The site on this Erythrobacteraceae 8-oxo-dGTP diphosphatase posed a problem of mixed chemistry. Its strands presented aliphatic and aromatic side chains among serines and polar backbone groups, so a binder had to cover a greasy surface while accommodating groups that normally hydrogen-bond to water.

Target sequence: MAPIIVVAGALIGPDGRIAMHRRPEDKHHGGLWEFPGGKVDPGEQPDHALARELHEELAILVAPDDCVPSGFVSSRQGGPGGGGILLLLYACRRWSGTPDPQEGGALRWTAADMLDTLDLAPLDRELLRFRGFLGG

Starting minibinder, 74 residues: MLTKSERRFLKQRIEQVRELDEESAEELEELLDEVVEAQEEGEEEDEELGGMSFEQLMGVIHDVVLAIYLRMRQ

A model of the two together, with the target as the first chain:
């Protein structure tokens, strides 16, 4: 199996809180909190993929140029058939609209120093090692 | 100019890359060293290198890691 490329956004509000999304329990990673995002389509640039996914999932408009590269994690054993996963994290501080889950689940604005209290998806928990992207 | 905290963060990310591909990490280390040297020298620096921001360097790291993974698909 080929590795999959996933993009995720840390939506950082004016008070520094981060929007975390929990998918409905009947979905992949249901019940766990994660940074919103999704898979990059073939031929798609990662920042454009994140903008598309944020619009689809949360009904917000984020310019690809406002998706700022901020970290990554990978798993060679993850993904379908063990082909591996690369998760690219972006910081997003500007968008139009109010984030609102379009496919169910929950959205929670969480202080950066409280992110580790959430029941996070495994790769998203690993991303917390790079919390510096949230403060500059 | 990269702060000391930013330089440390970037070095840690480069060590992450080394776990995937040693050659790519060596190239990123050389780039980071050149950027820091250009910023510290100031007077005859390569302006493109001396002007690279933390975000631009993270972007290069993203591009490198993506390229490593895309090569694995072939």
């Amino acid at each position: 199996m080929a590795p999959i490329i996933v993009v995720a956004g840390a939506l950082i509000g004016p008070d520094g809180r981060i929007a975390m999304h929990r998918r409905p329990e009947d979905k992949h990673h249901g019940g766990l909190w994660e940074f919103p995002g999704g898979k990059v389509d073939p031929g798609e640039q990662p920042d454009h993929a994140l903008a598309r996914e944020l619009h689809e999932e949360l009904a917000i408009l984020v310019a690809p140029d406002d998706c700022v590269p901020s970290g990554f994690v990978s798993s060679r054993q993850g993904g379908p058939g063990g082909g591996g996963i690369l998760l690219l994290l972006y910081a997003c501080r500007r968008w139009s609209g109010t984030p609102d889950p379009q496919e169910g689940g929950a959205l929670r604005w969480t202080a950066a120093d409280m992110l580790d209290t959430l029941d996070l998806a495994p790769l998203d928990r690993e991303l917390l090692r790079f919390r510096g992207f949230l403060g500059g | 100019m990269l702060t000391k905290s930013e330089r440390r963060f970037l070095k840690q990310r480069i060590e992450q890359v080394r776990e995937l591909d040693e050659e790519s990490a060596e190239e990123l280390e050389e780039l980071l060293d050149e950027v820091v040297e250009a910023q510290e020298e100031g007077e005859e620096e390569d302006e493109e290198l001396g002007g690279m921001s933390f975000e631009q360097l993270m972007g290069v790291i993203h591009d490198v890691v993506l390229a490593i993974y895309l090569r694995m698909r072939q």

All structures and outcomes described here were computed, and remain untested predictions. The binder's helix 1 lay against target Phe72 and Phe130, while helix 4 crossed the strands toward target Pro3 and Ile5. Each trial made substitutions in the template, meaning the best design up to that point, and was compared with it.

## Trial 1: Positions 13 and 20

All told, the R13V/L20Y variant was predicted to bind much more weakly. Binder Val13 removed a positive charge near target Arg129 but only grazed Phe130, on which the arginine had rested. Binder Tyr20 hydrogen-bonded to target Ser74, replacing the leucine's backbone bond to Arg76. Binder Gln16 lost its bond to target Phe72, and binder Val17 its contact there. Neither substitution could be blamed alone.

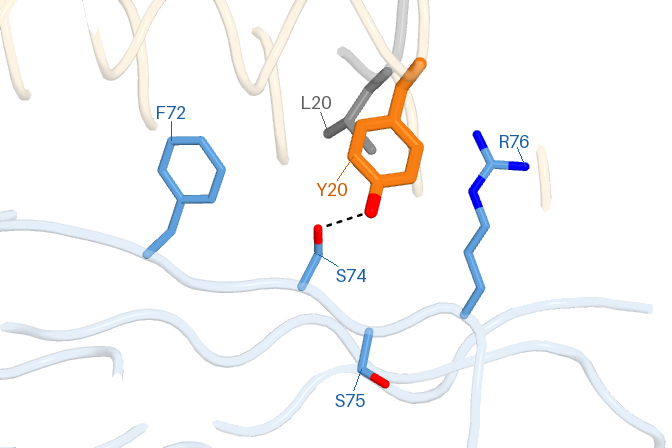
L20Y, with the old side chain in gray, the new one in orange, and target Phe72, Ser74 and Arg76 in blue. Throughout, dashed lines are the polar contacts of just the one model drawn; the discussion ignores those that don't recur across predictions.

## Trial 2: Positions 9 and 69

Grafting F9V/Y69F onto the template greatly loosened its predicted grip, and the variant could not be placed reliably. In the template, binder Phe9 lay against target Phe130, while binder Tyr69 sat among target Pro3, Ile5, Ile85 and Leu86 and hydrogen-bonded to Ser74. Losing either the ring at 9 or the hydroxyl at 69 could have mattered.

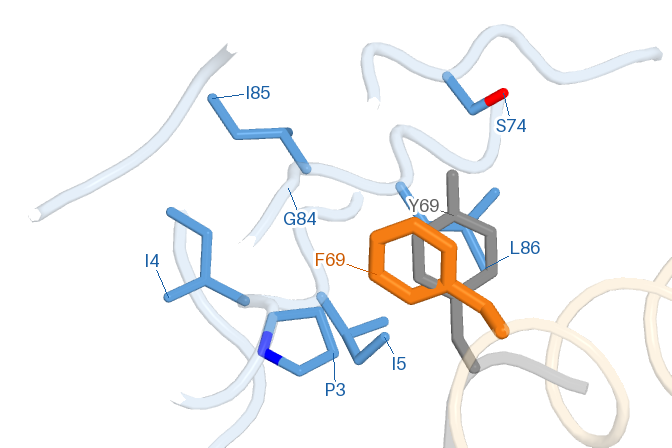
Y69F, overlaid on the template's pose, near target Pro3, Ile5 and Ser74.

## Trial 3: Positions 69 and 73

With Y69F/R73K, the complex was expected to be far less stable, and no dependable binding mode emerged. Lysine preserved the charge of binder Arg73, which had touched target Ala2 and Pro3. The change shared with the previous trial was the missing hydroxyl.

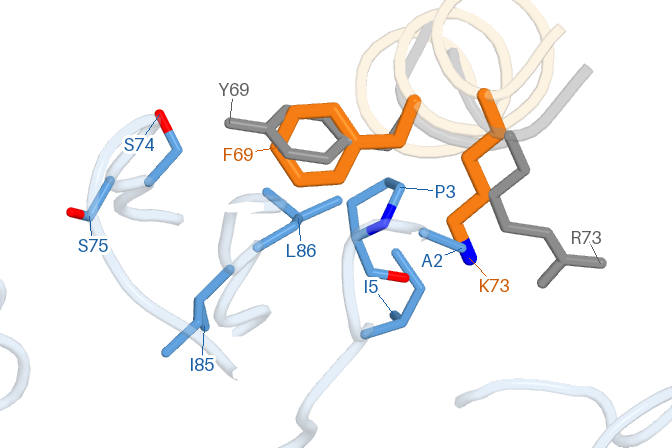
Y69F/R73K, overlaid on the template's pose, near target Ala2, Pro3 and Ser74.

## Trial 4: Position 69

The Y69F variant was predicted to bind much more weakly, again with no settled position on the target. This isolated the hydroxyl, since phenylalanine keeps the rest of the side chain. The starting interface probably depended on its hydrogen bond to target Ser74.

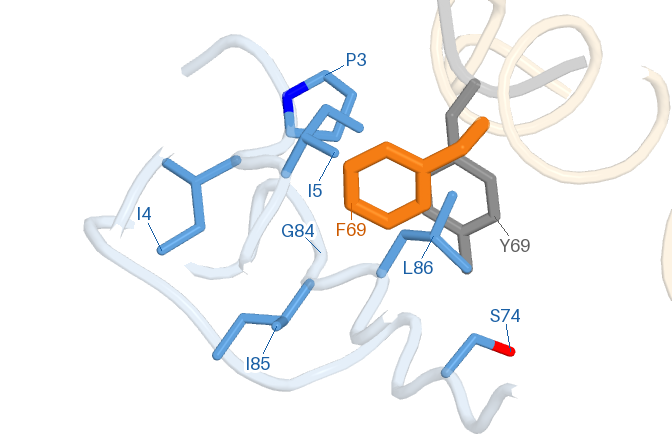
Y69F, overlaid on the template's pose, near target Ser74, Ile85 and Leu86.

## Trial 5: The end of helix 4

Adding Y69D/R73V to the template sharply loosened its modelled grip and left the bound arrangement uncertain. Aspartate replaced the binder's ring with a short, charged group, presumably ill suited to target Ile5, Ile85 and Leu86. Valine also lacked the arginine's reach toward target Ala2 and Pro3.

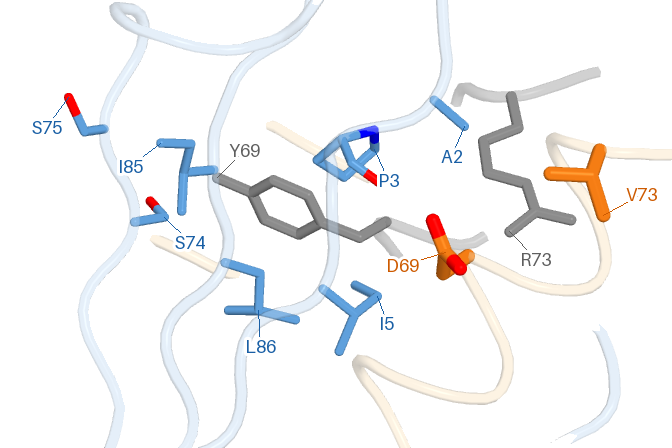
Y69D/R73V beside target Ala2, Pro3, Ile5 and Leu86.

## Trial 6: Positions 58 and 69

Once the binder acquired M58L/Y69F, the computed complex was far less stable. Binder Phe69 kept the tyrosine's hydrophobic neighbors but lost target Ser74, while binder Leu58 scarcely reached target Pro69 and Ser70, which methionine had covered. Because Y69F was damaging alone, the cost of M58L remained unclear. The starting design was still the template.

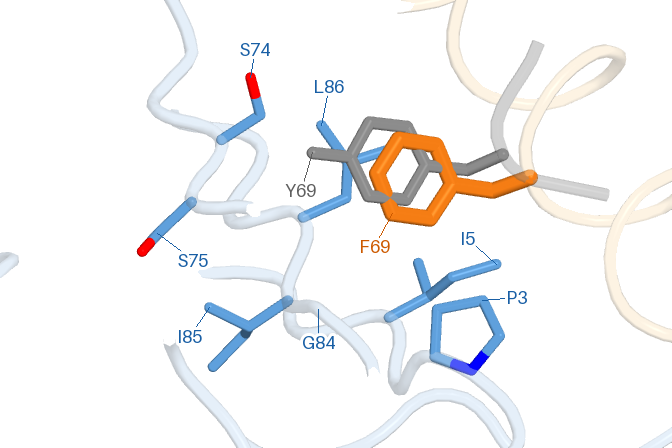
Y69F among target Pro3, Ile5, Ser74 and Ile85.

## Trial 7: Positions 62 and 66

All told, the H62M/L66Y variant was predicted to bind more strongly, and it became the template. Binder Met62 gave up the histidine's hydrogen bond to the backbone of target Gly71, but kept contact with Pro69, Leu88 and Tyr90 and settled against Gly71 and Phe72. Binder Tyr66 retained the leucine's partners, target Ile5 and Pro46, and also reached Leu88. A flexible nonpolar chain and a broad ring plausibly covered the strands better, although their contributions were not separated.

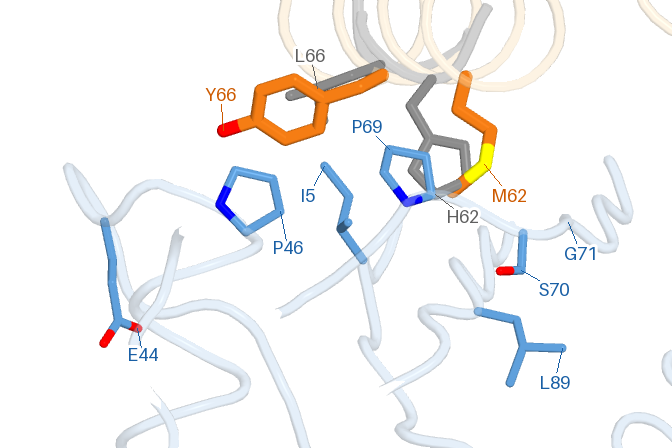
H62M/L66Y with target Ile5, Pro46, Pro69 and Gly71.

## Trial 8: Positions 9 and 62

Grafting F9V/M62Y onto the template loosened its predicted grip. Binder Tyr62 kept the methionine's contacts and added hydrogen bonds to the backbone of target Ser70, Gly71 and Leu89. However, binder Val9 lost the phenylalanine's hold on target Arg129, Phe130 and Phe133, and binder Phe54 and Met58 also left that patch. The new bonds may not have repaid both the lost packing and the cost of stripping water from a hydroxyl.

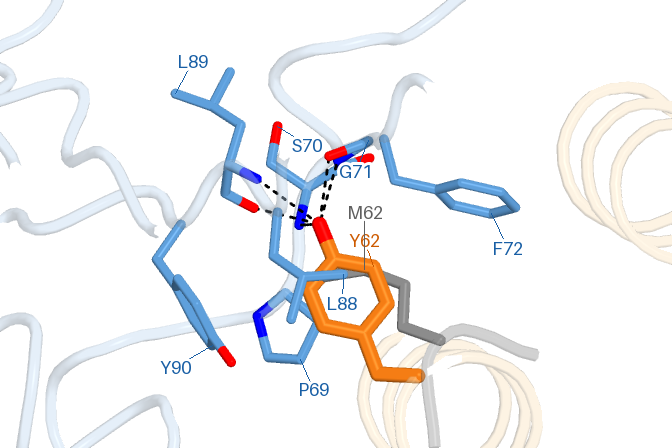
M62Y beside target Ser70, Gly71, Leu89 and Tyr90.

## Trial 9: Position 13

With R13V, the complex was expected to be more stable, and the substitution was carried forward. Binder Arg13 had lain on target Phe72 and Phe130, close to the positive charge of Arg129. Valine kept the Phe72 contact, and binder Gln16 gained a hydrogen bond to target Arg129. Relief of charge repulsion was the likely benefit. The same substitution had been part of a large loss in trial 1, but with L20Y and on another template.

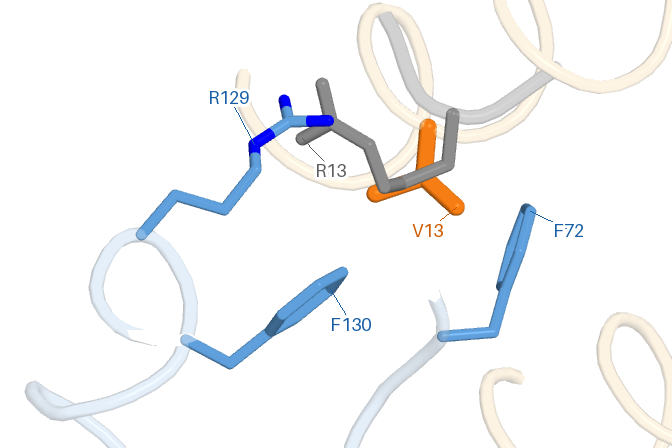
R13V facing target Phe72, Arg129 and Phe130.

## Trial 10: Positions 69 and 73

The Y69F/R73Q variant was predicted to bind more strongly and became the template. By this stage binder Tyr69 no longer hydrogen-bonded to target Ser74, and phenylalanine kept all its contacts, which probably explained why the hydroxyl could now go. Binder Gln73, like the arginine before it, touched target Pro3 and Ile5 and bonded to the Pro3 backbone. These unchanged contacts did not explain the gain itself.

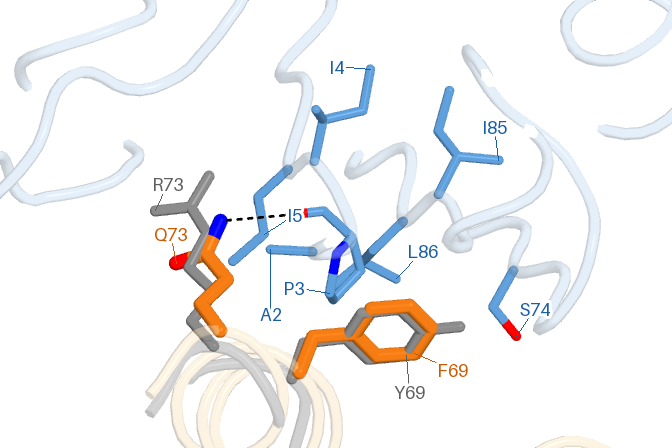
Y69F/R73Q with target Pro3, Ile5, Ser74 and Leu86.

## Trial 11: Positions 20 and 69

Introducing L20W/F69Q greatly loosened the template's modelled grip. Binder Gln69 lost the ring's contacts with target Ser74 and Ile85, and binder Gln73 slipped off target Ile5. Binder Trp20 exchanged the backbone bond to target Arg76 for a bond to Ser74. A polar amide in the hydrophobic cluster was a plausible cause, consistent with the aspartate of trial 5, though tryptophan may have contributed.

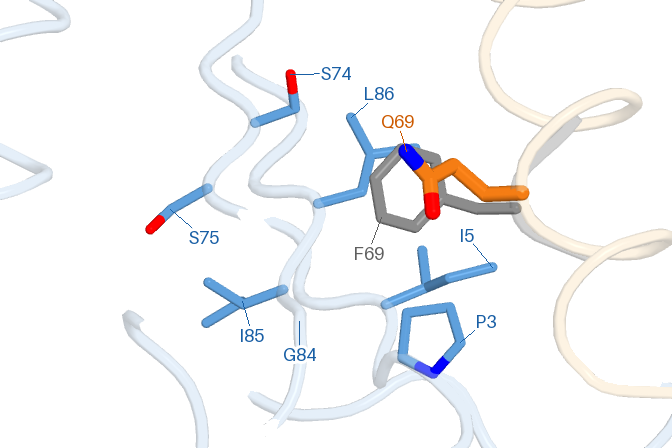
F69Q among target Pro3, Ile5, Ile85 and Leu86.

## Trial 12: Positions 6 and 20

When the binder acquired E6Q/L20Y, the computed complex was about as stable as before, so the template was retained. Binder Gln6 only brushed target Phe133, where glutamate had rested. Binder Tyr20 gained a hydrogen bond to target Ser74 and lost the backbone bond to Arg76, possibly an even trade.

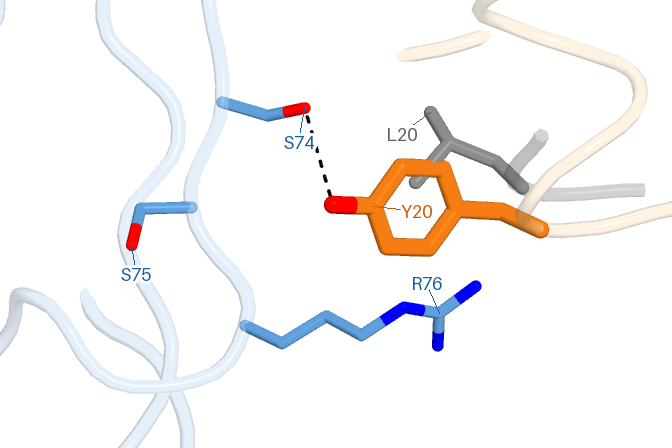
L20Y beside target Ser74, Ser75 and Arg76.

## Trial 13: Positions 6 and 11

All told, the E6Q/K11R variant was predicted to bind much like the template and was not adopted. Neither lysine nor arginine at binder position 11 made lasting contact with the target. Binder Gln6 again drew away from target Phe133, suggesting that this contact was worth little.

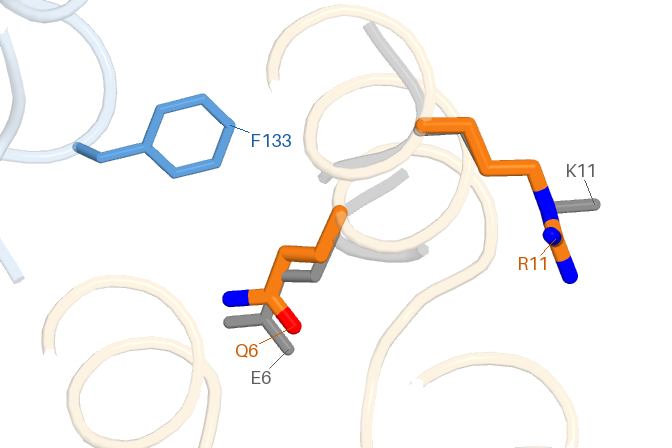
E6Q/K11R with target Phe133.

## Trial 14: Positions 9 and 62

Grafting F9Q/M62R onto the template severely weakened its predicted grip. Binder Gln9 gave up most of the ring's contact with target Phe130 and Phe133. Binder Arg62 hydrogen-bonded to target Tyr90 and the Gly71 backbone, but brought a charge against Pro69, Phe72 and Leu88. Burying that charge was probably costly, although, as in trial 8, position 9 changed at the same time.

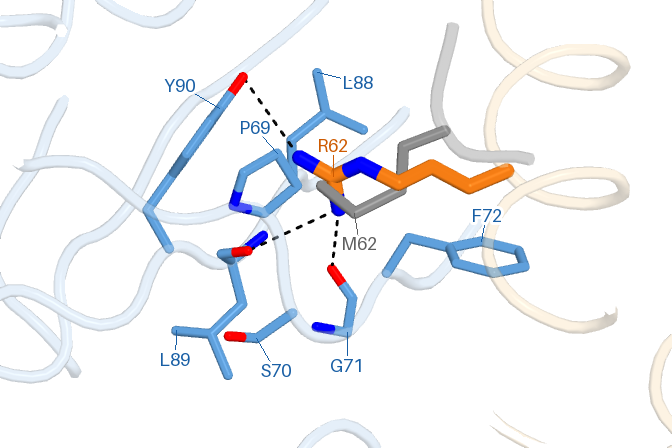
M62R among target Pro69, Gly71, Leu88 and Tyr90.

## Trial 15: Positions 66 and 69

With Y66F/F69Y, the complex was expected to be about equally stable, and the template stood. Binder Phe66 lost a hydrogen bond that the tyrosine had by then formed to the backbone of target Glu44, but added contact with Leu88. Binder Tyr69 matched the phenylalanine's contacts without bonding to target Ser74. Neither hydroxyl appeared decisive here, unless their effects cancelled.

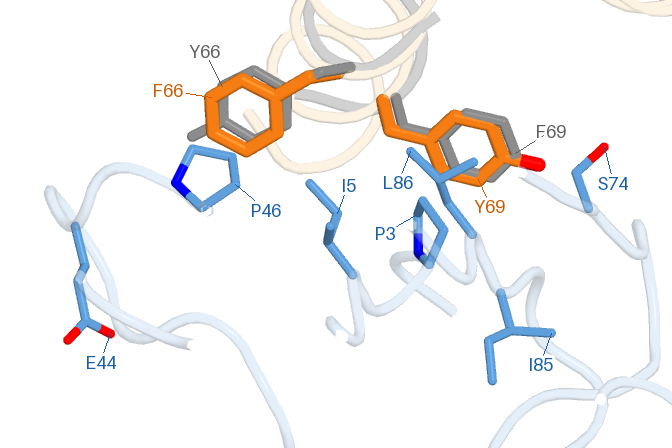
Y66F/F69Y with target Ile5, Glu44, Pro46 and Ser74.

## Trial 16: Positions 13 and 20

The V13W/L20E variant was predicted to bind more weakly. Binder Trp13 spread beyond target Phe72 to Gly71 and Phe130, but binder Gln16 lost its bond to target Arg129, and binder Met58 its contact with target Phe130. Binder Glu20 bonded to target Ser74 while losing the leucine's packing and backbone bond. Crowding at 13 or poorer coverage at 20 could have been responsible.

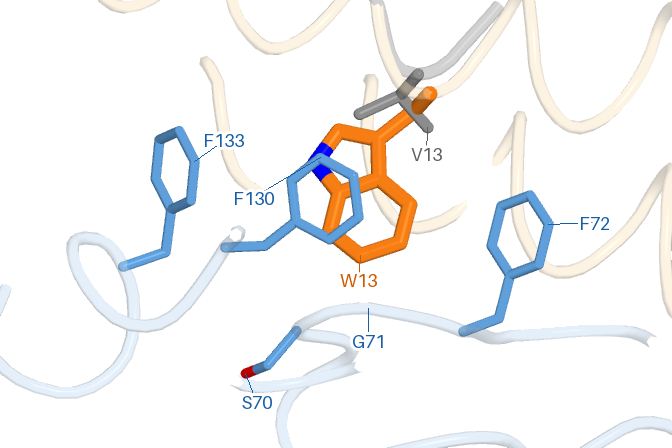
V13W against target Gly71, Phe72 and Phe130.

## Trial 17: Position 9

Adding F9V left the template's modelled grip essentially unchanged, and it was not carried forward. Binder Val9 still reached target Phe130 and Phe133, so a ring seemed unnecessary there. This cast suspicion on M62Y in trial 8, although that template had been different.

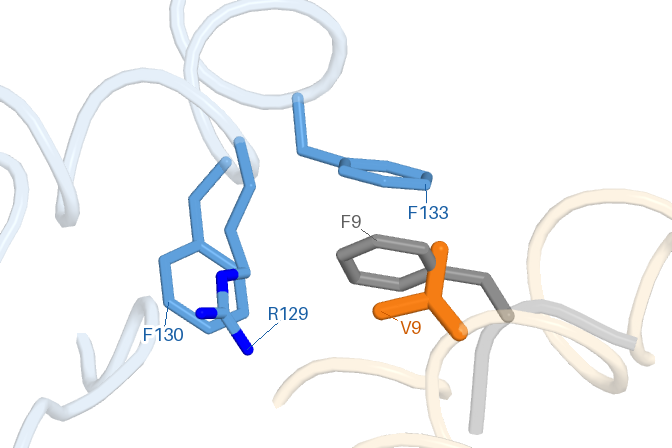
F9V beside target Arg129, Phe130 and Phe133.

## Trial 18: Position 20

Once the binder acquired L20Y, the computed complex was about as stable as before, and leucine was kept. Binder Tyr20 lay against target Ser74 and Arg76, bonding to the serine in place of the backbone bond to the arginine. As in trial 12, the exchange apparently brought no net benefit.

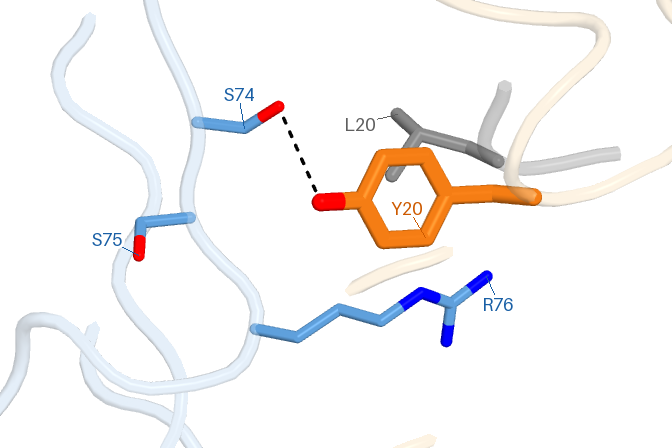
L20Y with target Ser74, Ser75 and Arg76.

## The resulting design and the target's preferences

The best design came from trial 10. It carried R13V/H62M/L66Y/Y69F/R73Q and was predicted to bind far more strongly than the start, with a confidently modelled interface.

Final sequence: MLTKSERRFLKQVIEQVRELDEESAEELEELLDEVVEAQEEGEEEDEELGGMSFEQLMGVIMDVVYAIFLRMQQ

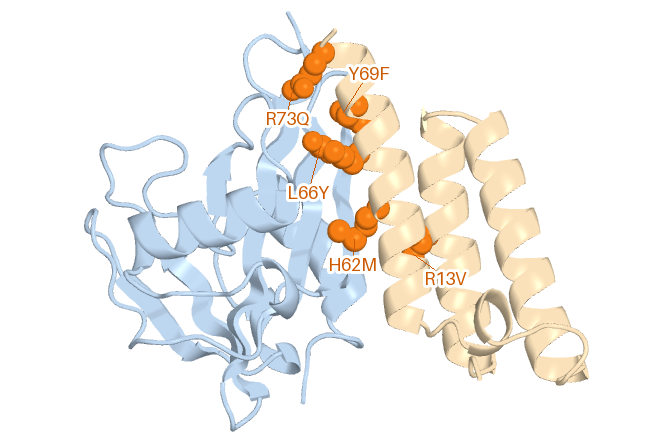
The final complex, with the target in pale blue, the binder in pale orange and the substituted side chains as orange spheres.

The predictions favored a largely nonpolar face on binder helix 4, with methionine at 62 over target Pro69, Leu88 and Tyr90, an aromatic ring at 66 against Ile5 and Pro46, and another at 69 among Pro3, Ile5, Ile85 and Leu86. Binder Met58 and Val65 extended this surface, and binder Gln73 bonded to the target backbone at its end. The hydroxyl at 69 appeared important only while it bonded to target Ser74, so its value depended on the template.

On helix 1, they favored a small, uncharged side chain at 13 against target Phe72, with binder Gln16 bonding to target Arg129. In the final template, position 9 accepted phenylalanine or valine and position 20 leucine or tyrosine, while conservative changes at 6 and 11 made little difference.

The predictions argued against positive charge near target Arg129. On the less direct evidence of paired substitutions, they also disfavored aspartate or glutamine at 69, tryptophan at 13 with glutamate at 20, and tyrosine or arginine at 62, even though both added hydrogen bonds.